Antibody side chains at the surface of a phage tail assembly protein

An aspartate closes the acidic tail of the target, a phage tail assembly protein, and in the starting complex it lies among arginines from both chains of an antibody Fv. The rest of the site is largely helical, with hydrophobic side chains set among polar and charged ones. All structures and binding effects described here, however reasonable they look, are computed rather than measured.

The target sequence is: MANEVSGAAGATSTSRVFELERPFEYRGARYHSLTAREPKVRDLREFLKNVDRDSIAAMEKVLSNLTEVDEKIIAEMSIPDFAVMKKWFEGFLKPMISDSED

The starting antibody is: VH: EVQLVQSGAEVKKPGSSVKVSCKASGGIFSFLILSWVRQAPGQGLEWMGVIVKLKDTTNYAQKFQGRVTITADESTSTAYMELSSLRSEDTAVYYCARNLFFSRDGGIAYWGQGTLVTVSS VL: NFMLTQPHSVSESPGKTVTISCTRSSGSIGRRYVQWYQQRPGSAPTTVIYEDNKRSSGVPDRFSGSIDSSSNSASLTISGLKTEDEADYYCQSTGRKPHELVFGGGTKLTVL

A model of the two together, with the target as the first chain:
């Protein structure tokens, strides 16, 4: 019963399971973990389109897409749990912003 | 959404240092890219350096290398610019300015209100 | 690195059109985006054009930016001049280091 709700990516070698320190309930479903696929270039590009306008909303949207749960569900996460997923995503983003000198 | 609020005006003697603060509100601090730009009275805009918070890296203009230090404190959402060995020609308005996050070629999206630093004997 | 040269001043009458040039000393102007900033006396600059020709939010469509590869320059064009357009205007491009800003010397626009 617990963990019956997870992202569509499933447990692949490129997926990561995030165990929540503060499980929560949303519309009758209980969330103990979220499973996120690794970002692809298109996910990073979509995030970057929005980050300068509203970086929190951009993060919620990309995590929603990677976990395949609604943004409203992502918005119910505790701040510590959200921060863990945020830091994980930032690791993929860092190489994209490394510009070389001319 | 994003606001940059700088510390107040300062009067300094030659040879001393000044440290100007810039509180950045709104958004995720990790994505802050912040330049410091100065403007002497009646003169143009002069870029001093940048901090890229996600990478914790800084780049300084050659003219200021060795005299300028740019830092950021995530716990207070505040960036700082410290300029040492002040001379009278360092009298200027100092701006913090937020670069666009993703664009290497991006300009400034938001400007702070400016901080007047006057260096006189 | 390179320099961006602007005319020191330009003037024109209300209702007319003015063009402010920004010439790059070395390397192609088209390699990096050009921004334009407006600064009124006593105020911080504000961004009016970014990415060569895109207007910032709230900037009237009478402001436009363009690039001319043959003269290695960027231009800010202001049509239908109004007295409130009287300000200093700066072009800006990016240097060799990431996020390194190179400003033009600035142009004082007077509306007579």
């Amino acid at each position: 019963m617990a963990n019956e709700v997870s992202g569509a990516a499933g447990a692949t070698s490129t997926s990561r399971v995030f165990e929540l320190e503060r499980p929560f309930e949303y519309r009758g479903a209980r969330y103990h973990s979220l499973t996120a696929r690794e970002p692809k270039v298109r996910d990073l590009r979509e995030f970057l389109k929005n980050v300068d306008r509203d970086s929190i909303a951009a993060m919620e949207k990309v995590l929603s897409n990677l976990t395949e749960v609604d943004e409203k569900i992502i918005a119910e996460m505790s701040i510590p749990d959200f921060a863990v997923m945020k830091k994980w995503f930032e690791g993929f983003l860092k190489p994209m912003i490394s510009d070389s000198e001319d | 959404e994003v606001q940059l609020v700088q510390s107040g005006a300062e009067v300094k003697k030659p040879g001393s240092s000044v440290k100007v603060s810039c509180k950045a509100s709104g958004g995720i601090f990790s994505f802050l890219i912040l330049s410091w730009v100065r403007q002497a009275p009646g003169q143009g805009l002069e870029w001093m350096g940048v901090i890229v918070k996600l990478k914790d890296t800084t780049n300084y203009a050659q003219k200021f290398q060795g005299r300028v230090t740019i830092t950021a404190d995530e716990s207070t959402s505040t960036a700082y610019m410290e300029l040492s060995s002040l001379r009278s020609e360092d009298t200027a308005v100092y701006y913090c300015a937020r670069n666009l996050f993703f664009s290497r070629d991006g300009g400034i999206a938001y400007w702070g209100q400016g901080t007047l630093v006057t260096v006189s004997s | 690195n390179f320099m961006l040269t602007q005319p020191h001043s330009v003037s024109e009458s209300p209702g007319k059109t003015v063009t402010i040039s920004c010439t790059r000393s070395s390397g192609s102007i088209g390699r990096r985006y050009v921004q334009w900033y407006q600064q009124r006396p006593g105020s911080a600059p504000t961004t009016v054009i970014y990415e060569d020709n895109k207007r910032s939010s709230g900037v009237p469509d009478r402001f436009s930016g363009s690039i001319d590869s043959s003269s290695n320059s960027a231009s800010l064009t202001i049509s239908g001049l109004k007295t409130e357009d009287e300000a200093d205007y700066y072009c800006q491009s990016t240097g060799r280091k990431p996020h390194e800003l190179v400003f033009g010397g600035g142009t004082k626009l007077t509306v007579l």

Residues marked heavy or light belong to the antibody, and all others to the target. Numbering runs sequentially along each chain. Each trial alters the running best, which at first is the starting antibody.

1. Heavy phenylalanine 101 changes to arginine, light arginine 31 to glutamate and light arginine 96 to tyrosine. The phenylalanine, in CDR-H3, rests against target Leu48, Val51, Leu93 and Ile97, while light Arg31 and Arg96 form salt bridges with target Asp102 and Glu101, respectively. Predicted binding is reduced, and the changes are dropped. No reliable pose emerges, but a charge in a hydrophobic patch and a loss of attraction to the acidic tail are both plausible causes.

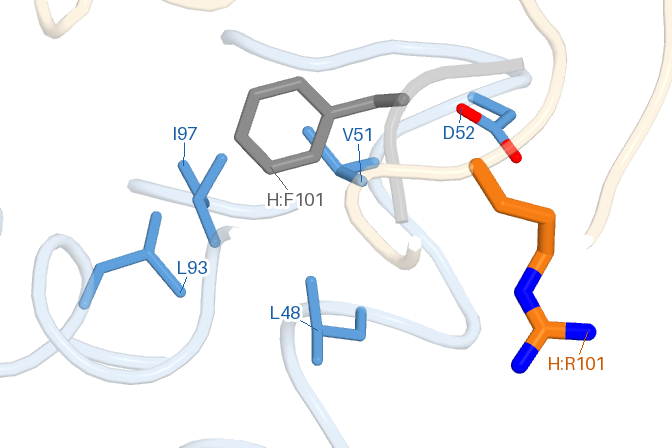
Heavy phenylalanine 101 (gray) to arginine (orange), with target Leu48, Val51, Asp52, Leu93 and Ile97 in blue. Each close-up shows one of several predicted models, with close polar atoms joined by dashes; some don't hold up in repeat predictions, and the text doesn't count them.

2. Heavy isoleucine 28, in CDR-H1, changes to methionine. The isoleucine touches target Ser55, Ile56, Met59 and Lys86, and its backbone hydrogen-bonds to Ser55. The change is predicted to impair binding and is set aside. Methionine keeps the same partners, and heavy Ser30 gains a hydrogen bond to target Lys86, so the contacts do not explain the result. The stiffer, branched isoleucine may simply fit better.

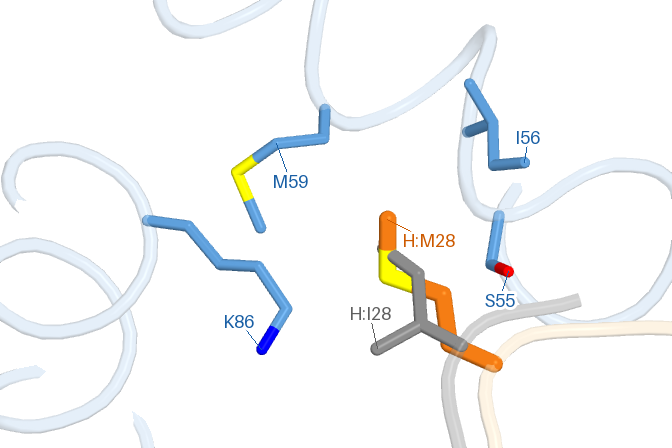
Heavy isoleucine 28 to methionine, beside target Ser55, Ile56, Met59 and Lys86.

3. Heavy serine 30 changes to threonine, heavy phenylalanine 31 to methionine and heavy leucine 54 to valine. The serine hydrogen-bonds to target Glu90, the phenylalanine covers a patch including Phe47, Val51 and Met59, and the leucine meets Glu90, Leu93, Lys94 and Ile97. Predicted affinity is much lower, so the starting antibody stays. The complex cannot be modelled with confidence, and the loss cannot be assigned to any single change.

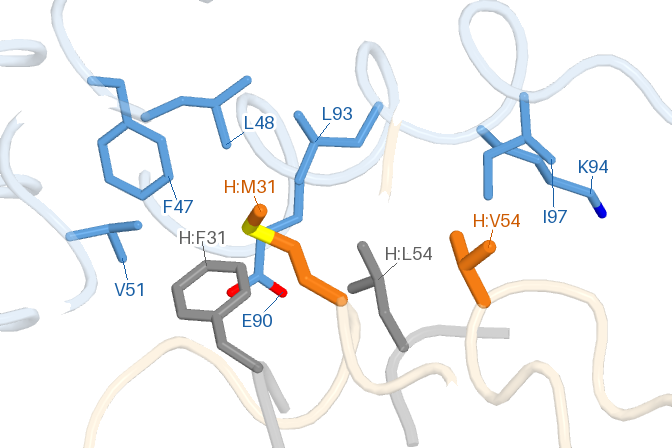
Heavy phenylalanine 31 to methionine and heavy leucine 54 to valine, with target Phe47, Val51, Glu90, Leu93 and Ile97.

4. Heavy leucine 100, which lies against target Asp52 from CDR-H3, changes to arginine. Predicted binding is improved, and this variant becomes the running best. The arginine only grazes Asp52 in this model, but opposite charges attract without close packing, which may account for the gain.

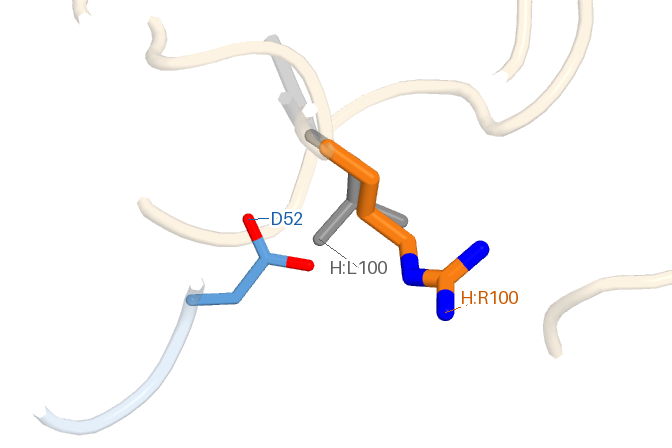
Heavy leucine 100 to arginine, near target Asp52.

5. Light proline 98, in CDR-L3, changes to glutamine. The proline lies along Ser98, Asp99 and Ser100 of the target's tail. Predicted affinity is lower, and proline is retained. Glutamine hydrogen-bonds to the backbone of Ser98, but heavy Lys55 and light Arg96 lose their hydrogen bonds to the target backbone. The rigid proline probably helps keep loop and tail aligned.

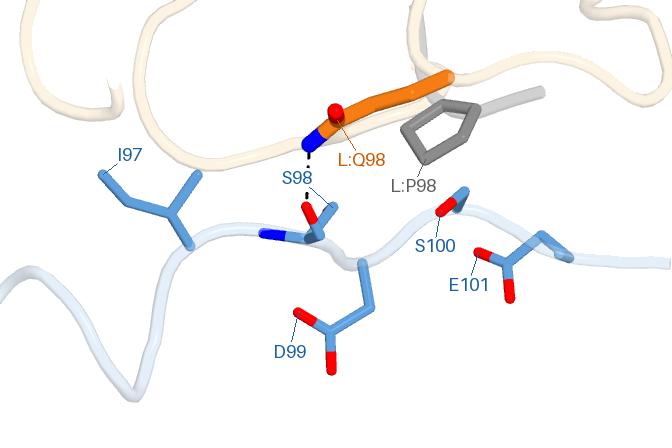
Light proline 98 to glutamine, alongside target Ile97 through Glu101.

6. Heavy phenylalanine 31 changes to leucine. In the running best, its ring touches target Phe47, Met59, Glu90 and Leu93. The change is predicted to improve binding and is carried forward. Leucine keeps only Phe47 and Glu90 as partners, so added contact is not the explanation. A smaller hydrophobic group may sit against the helices with less strain.

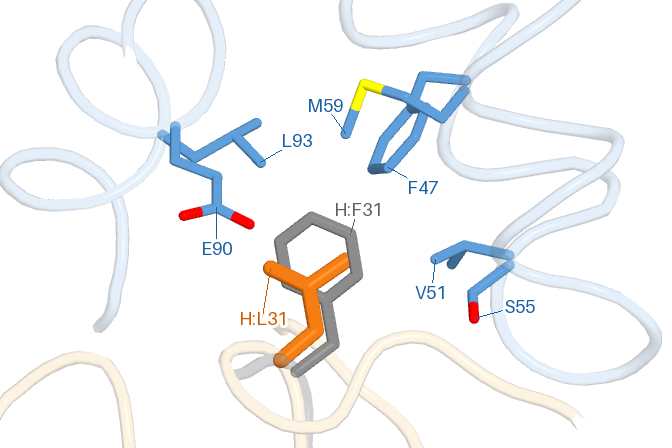
Heavy phenylalanine 31 to leucine, among target Phe47, Met59, Glu90 and Leu93.

7. Light arginine 32, a CDR-L1 residue salt-bridged to target Asp102, changes to lysine. Predicted binding is essentially unchanged, and the running best keeps arginine. Lysine forms the same bridge, suggesting that positive charge matters more here than the shape of the group carrying it.

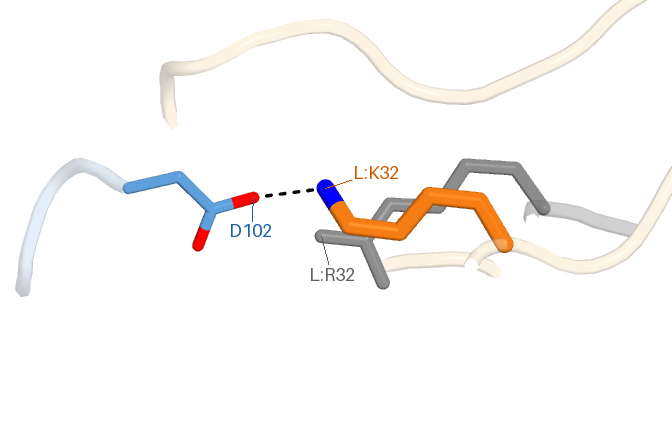
Light arginine 32 to lysine, with target Asp102.

8. Heavy arginine 100 changes to tyrosine, light arginine 32 to asparagine and light proline 98 to leucine. In the current model the arginines form salt bridges with target Asp52 and Asp102, respectively, and the proline touches Ser98 through Ser100. Predicted binding is greatly reduced, and none of the changes is kept. Tyrosine still meets Asp52 and leucine still meets the tail, but asparagine finds no lasting partner. The missing salt bridges are a likely cause, although heavy Phe101 also loses contact with target Leu93.

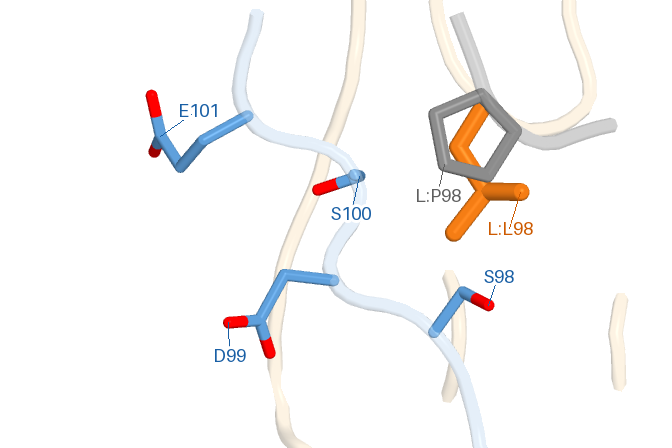
Light proline 98 to leucine, alongside target Ser98 through Glu101.

9. Heavy glycine 26 changes to histidine, heavy phenylalanine 102 to leucine and light threonine 94 to alanine. Only the phenylalanine touches the target consistently, at Leu44, Leu48 and Met96. Predicted affinity is higher, and all three changes enter the running best. Leucine trades Leu44 for Ile97, while the histidine and alanine make no stable contact. Heavy Val52 now reaches target Ile97, and heavy Phe101 reaches target Phe47. Hydrophobic repacking may explain the gain, but the individual contributions are unresolved.

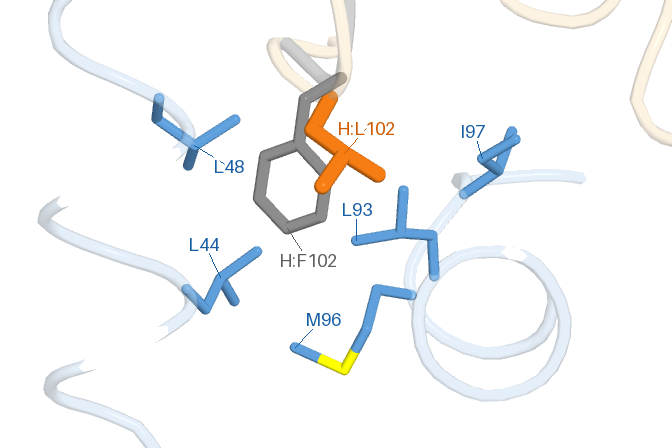
Heavy phenylalanine 102 to leucine, with target Leu44, Leu48, Met96 and Ile97.

10. Heavy glycine 27 changes to aspartate, heavy phenylalanine 101 to tyrosine and light proline 98 to arginine. The glycine brushes target Ser55 and Ile56, the phenylalanine contacts Phe47, Leu48, Val51 and Leu93, and the proline meets Asp99 and Ser100. The combination is predicted to impair binding severely and is discarded. Aspartate hydrogen-bonds to Ser55 and arginine to the backbone of Ser98, while tyrosine gains Ile97 but loses Phe47 and Leu93. A hydroxyl in the hydrophobic patch, the loss of proline, or both may outweigh the new bonds.

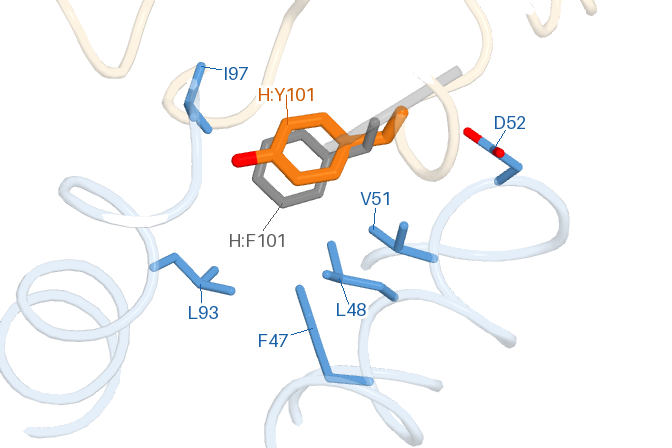
Heavy phenylalanine 101 to tyrosine, among target Phe47, Leu48, Val51, Leu93 and Ile97.

11. Heavy isoleucine 28 again changes to methionine, now in the updated antibody, where it still touches target Ser55, Ile56, Met59 and Lys86. Predicted binding is reduced, and isoleucine stays. Methionine additionally reaches target Phe82, but heavy Phe101 loses target Leu48. Longer reach apparently does not replace the fit of the branched side chain.

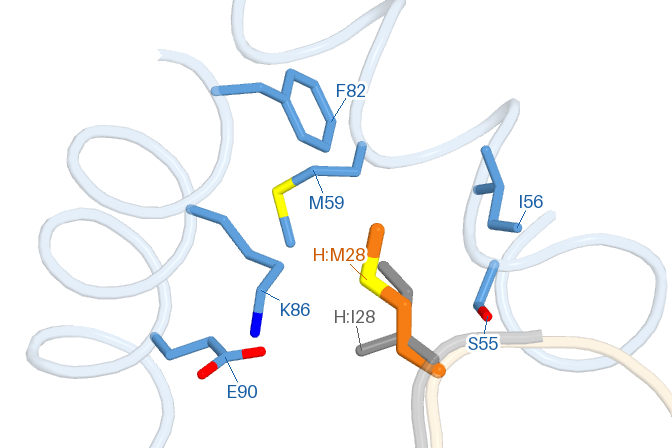
Heavy isoleucine 28 to methionine, with target Ser55, Ile56, Met59, Phe82 and Lys86.

12. Heavy valine 52, a CDR-H2 residue touching target Ile97, changes to tyrosine. Predicted affinity is far lower, so valine remains. Tyrosine also touches Ile97, but despite some new contacts elsewhere, heavy Leu54 parts from target Leu93, heavy Lys55 from target Lys94, and heavy Arg104 loses its salt bridge to target Asp102. The large ring probably pushes its loop away from the helix.

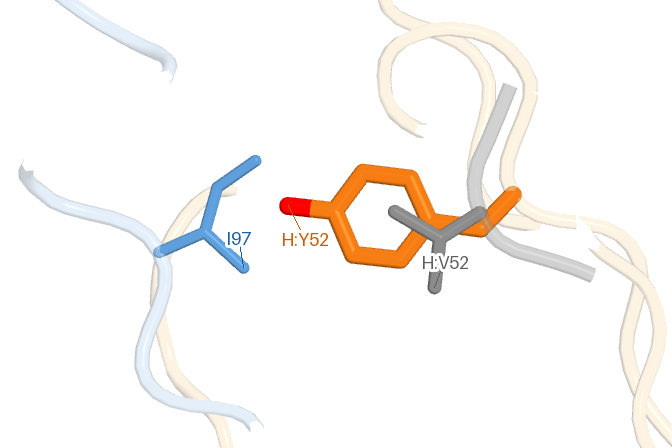
Heavy valine 52 to tyrosine, beside target Ile97.

13. Heavy isoleucine 28 changes to methionine, heavy arginine 100 to leucine and heavy arginine 104 to proline. The isoleucine occupies its site by target Ser55, heavy Arg100 lightly touches target Asp52, and heavy Arg104 contacts target Ser98 and bridges to Asp102. Predicted binding is sharply reduced, and the running best stands. Methionine loses the backbone hydrogen bond and moves toward Phe47, Val51 and Glu90, leucine has no stable contact, and proline merely skims Ser98. A shifted pose and the removal of positive charge may both contribute.

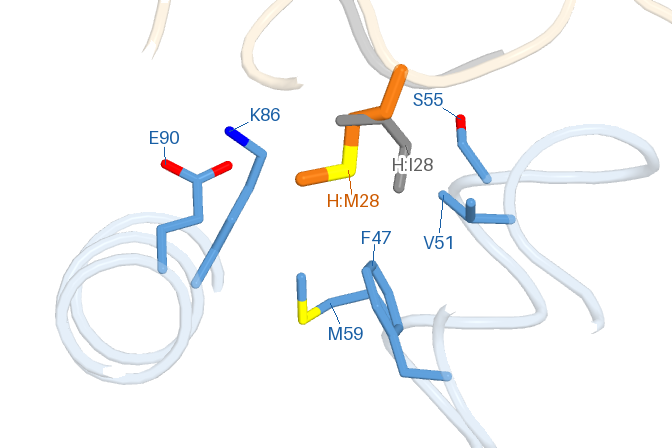
Heavy isoleucine 28 to methionine, with the earlier antibody superimposed on the new pose, near target Phe47, Val51, Ser55, Met59 and Glu90.

14. Heavy serine 30, which hydrogen-bonds to target Glu90, changes to tyrosine. This is predicted to impair binding greatly, and serine is kept. No trustworthy pose is available, but the bulky ring probably cannot place its hydroxyl where serine does without crowding the helix.

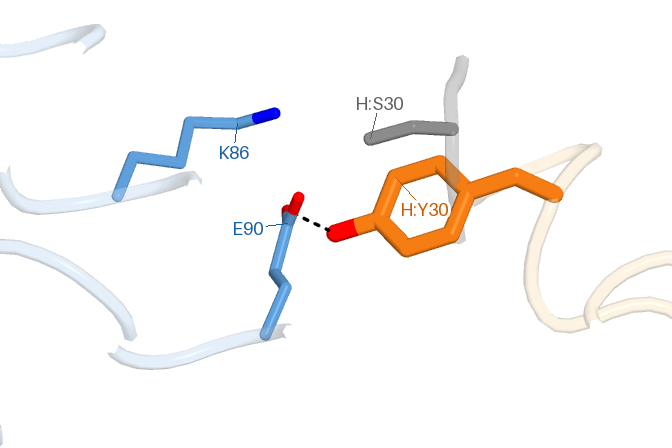
Heavy serine 30 to tyrosine, near target Lys86 and Glu90.

15. Heavy leucine 102, in contact with target Leu48, Met96 and Ile97, changes to proline. Predicted binding is improved, and proline joins the running best. It retains Leu48 and Met96, while heavy Lys55 gains a hydrogen bond to the backbone of target Ile97 and heavy Phe101 loses target Phe47. Proline may stiffen CDR-H3 in a suitable shape while still offering a hydrophobic surface.

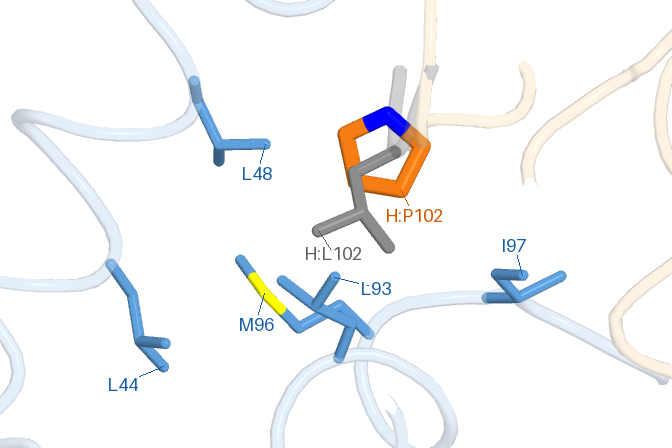
Heavy leucine 102 to proline, with target Leu48, Met96 and Ile97.

16. Heavy glycine 27, at the fringe of target Ser55 and Ile56, changes to aspartate. Predicted binding is about the same, so glycine stays. Aspartate hydrogen-bonds to Ser55, and further polar contacts form with target Asp52 and Lys86. Their value may be offset by the cost of stripping water from polar groups.

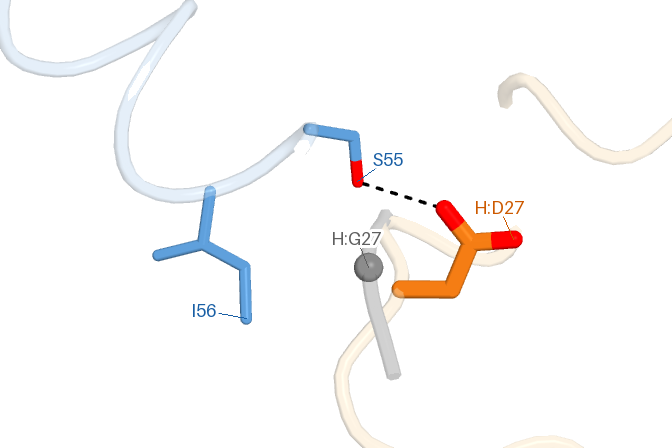
Heavy glycine 27 to aspartate, beside target Ser55 and Ile56.

17. Heavy glycine 27 changes to glutamate, heavy phenylalanine 101 to tryptophan and light proline 98 to glutamate. The glycine borders target Ser55 and Ile56, the phenylalanine sits against Leu48, Val51, Leu93 and Ile97, and the proline touches Asp99 and Ser100. Predicted affinity is much lower, and the changes are rejected. The new heavy residues keep the same partners, but light Glu98 only skirts the tail, and heavy Lys55 loses its hydrogen bond to target Ile97. Repulsion from the acidic tail and crowding by tryptophan are possible causes that this trial cannot separate.

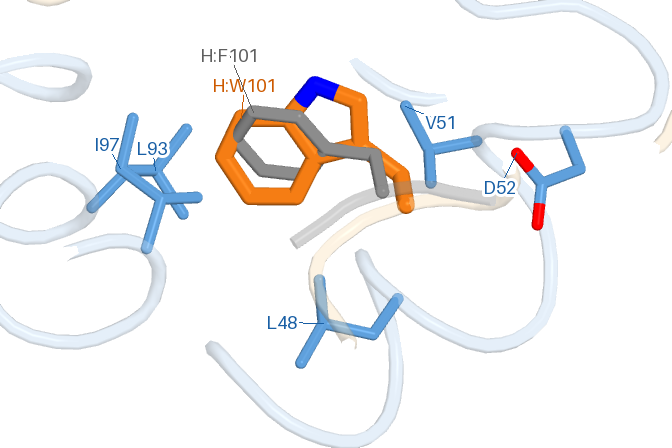
Heavy phenylalanine 101 to tryptophan, among target Leu48, Val51, Asp52, Leu93 and Ile97.

The best design overall comes from trial 15, and its predicted affinity is much higher than that of the starting antibody. It combines heavy glycine 26 to histidine, heavy phenylalanine 31 to leucine, heavy leucine 100 to arginine, heavy phenylalanine 102 to proline and light threonine 94 to alanine, and its interface is modelled with confidence.

Its sequence is: VH: EVQLVQSGAEVKKPGSSVKVSCKASHGIFSLLILSWVRQAPGQGLEWMGVIVKLKDTTNYAQKFQGRVTITADESTSTAYMELSSLRSEDTAVYYCARNRFPSRDGGIAYWGQGTLVTVSS VL: NFMLTQPHSVSESPGKTVTISCTRSSGSIGRRYVQWYQQRPGSAPTTVIYEDNKRSSGVPDRFSGSIDSSSNSASLTISGLKTEDEADYYCQSAGRKPHELVFGGGTKLTVL

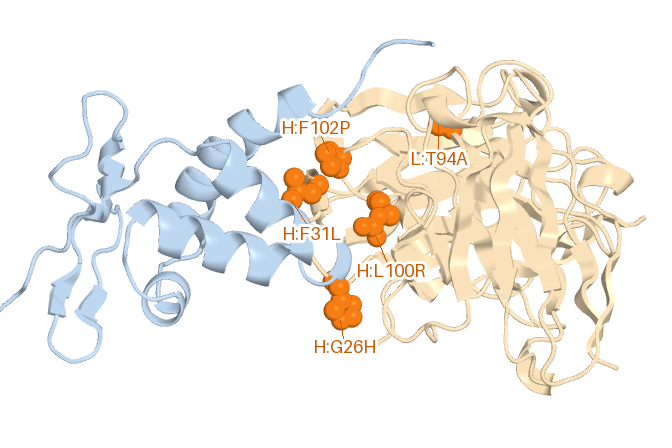
The whole final complex, with the target pale blue, the antibody pale orange and side chains that differ from the start as orange spheres.

Against the target's helices, the predictions favor hydrophobic side chains of closely matched size. Heavy Phe101 occupies the patch formed by target Leu48, Val51, Leu93 and Ile97, with heavy Val52 and Leu54 alongside. Proline is preferred to leucine at heavy 102, leucine to phenylalanine at heavy 31, and isoleucine to methionine at heavy 28. A small hydrogen-bonding residue at heavy 30 suits target Glu90.

Around this core, the predictions favor positive charge: heavy Arg100 near target Asp52, and heavy Arg104, light Arg96 and either arginine or lysine at light 32 facing target Glu101 and Asp102. Proline at light 98 suits the path of the tail. The predictions argue against bulky rings at heavy 30 and 52 and, on the weaker evidence of combined changes, against replacing heavy Phe101, removing the positive charges or placing acidic residues beside the tail. An added hydrogen bond or contact is not by itself a reason to expect tighter binding.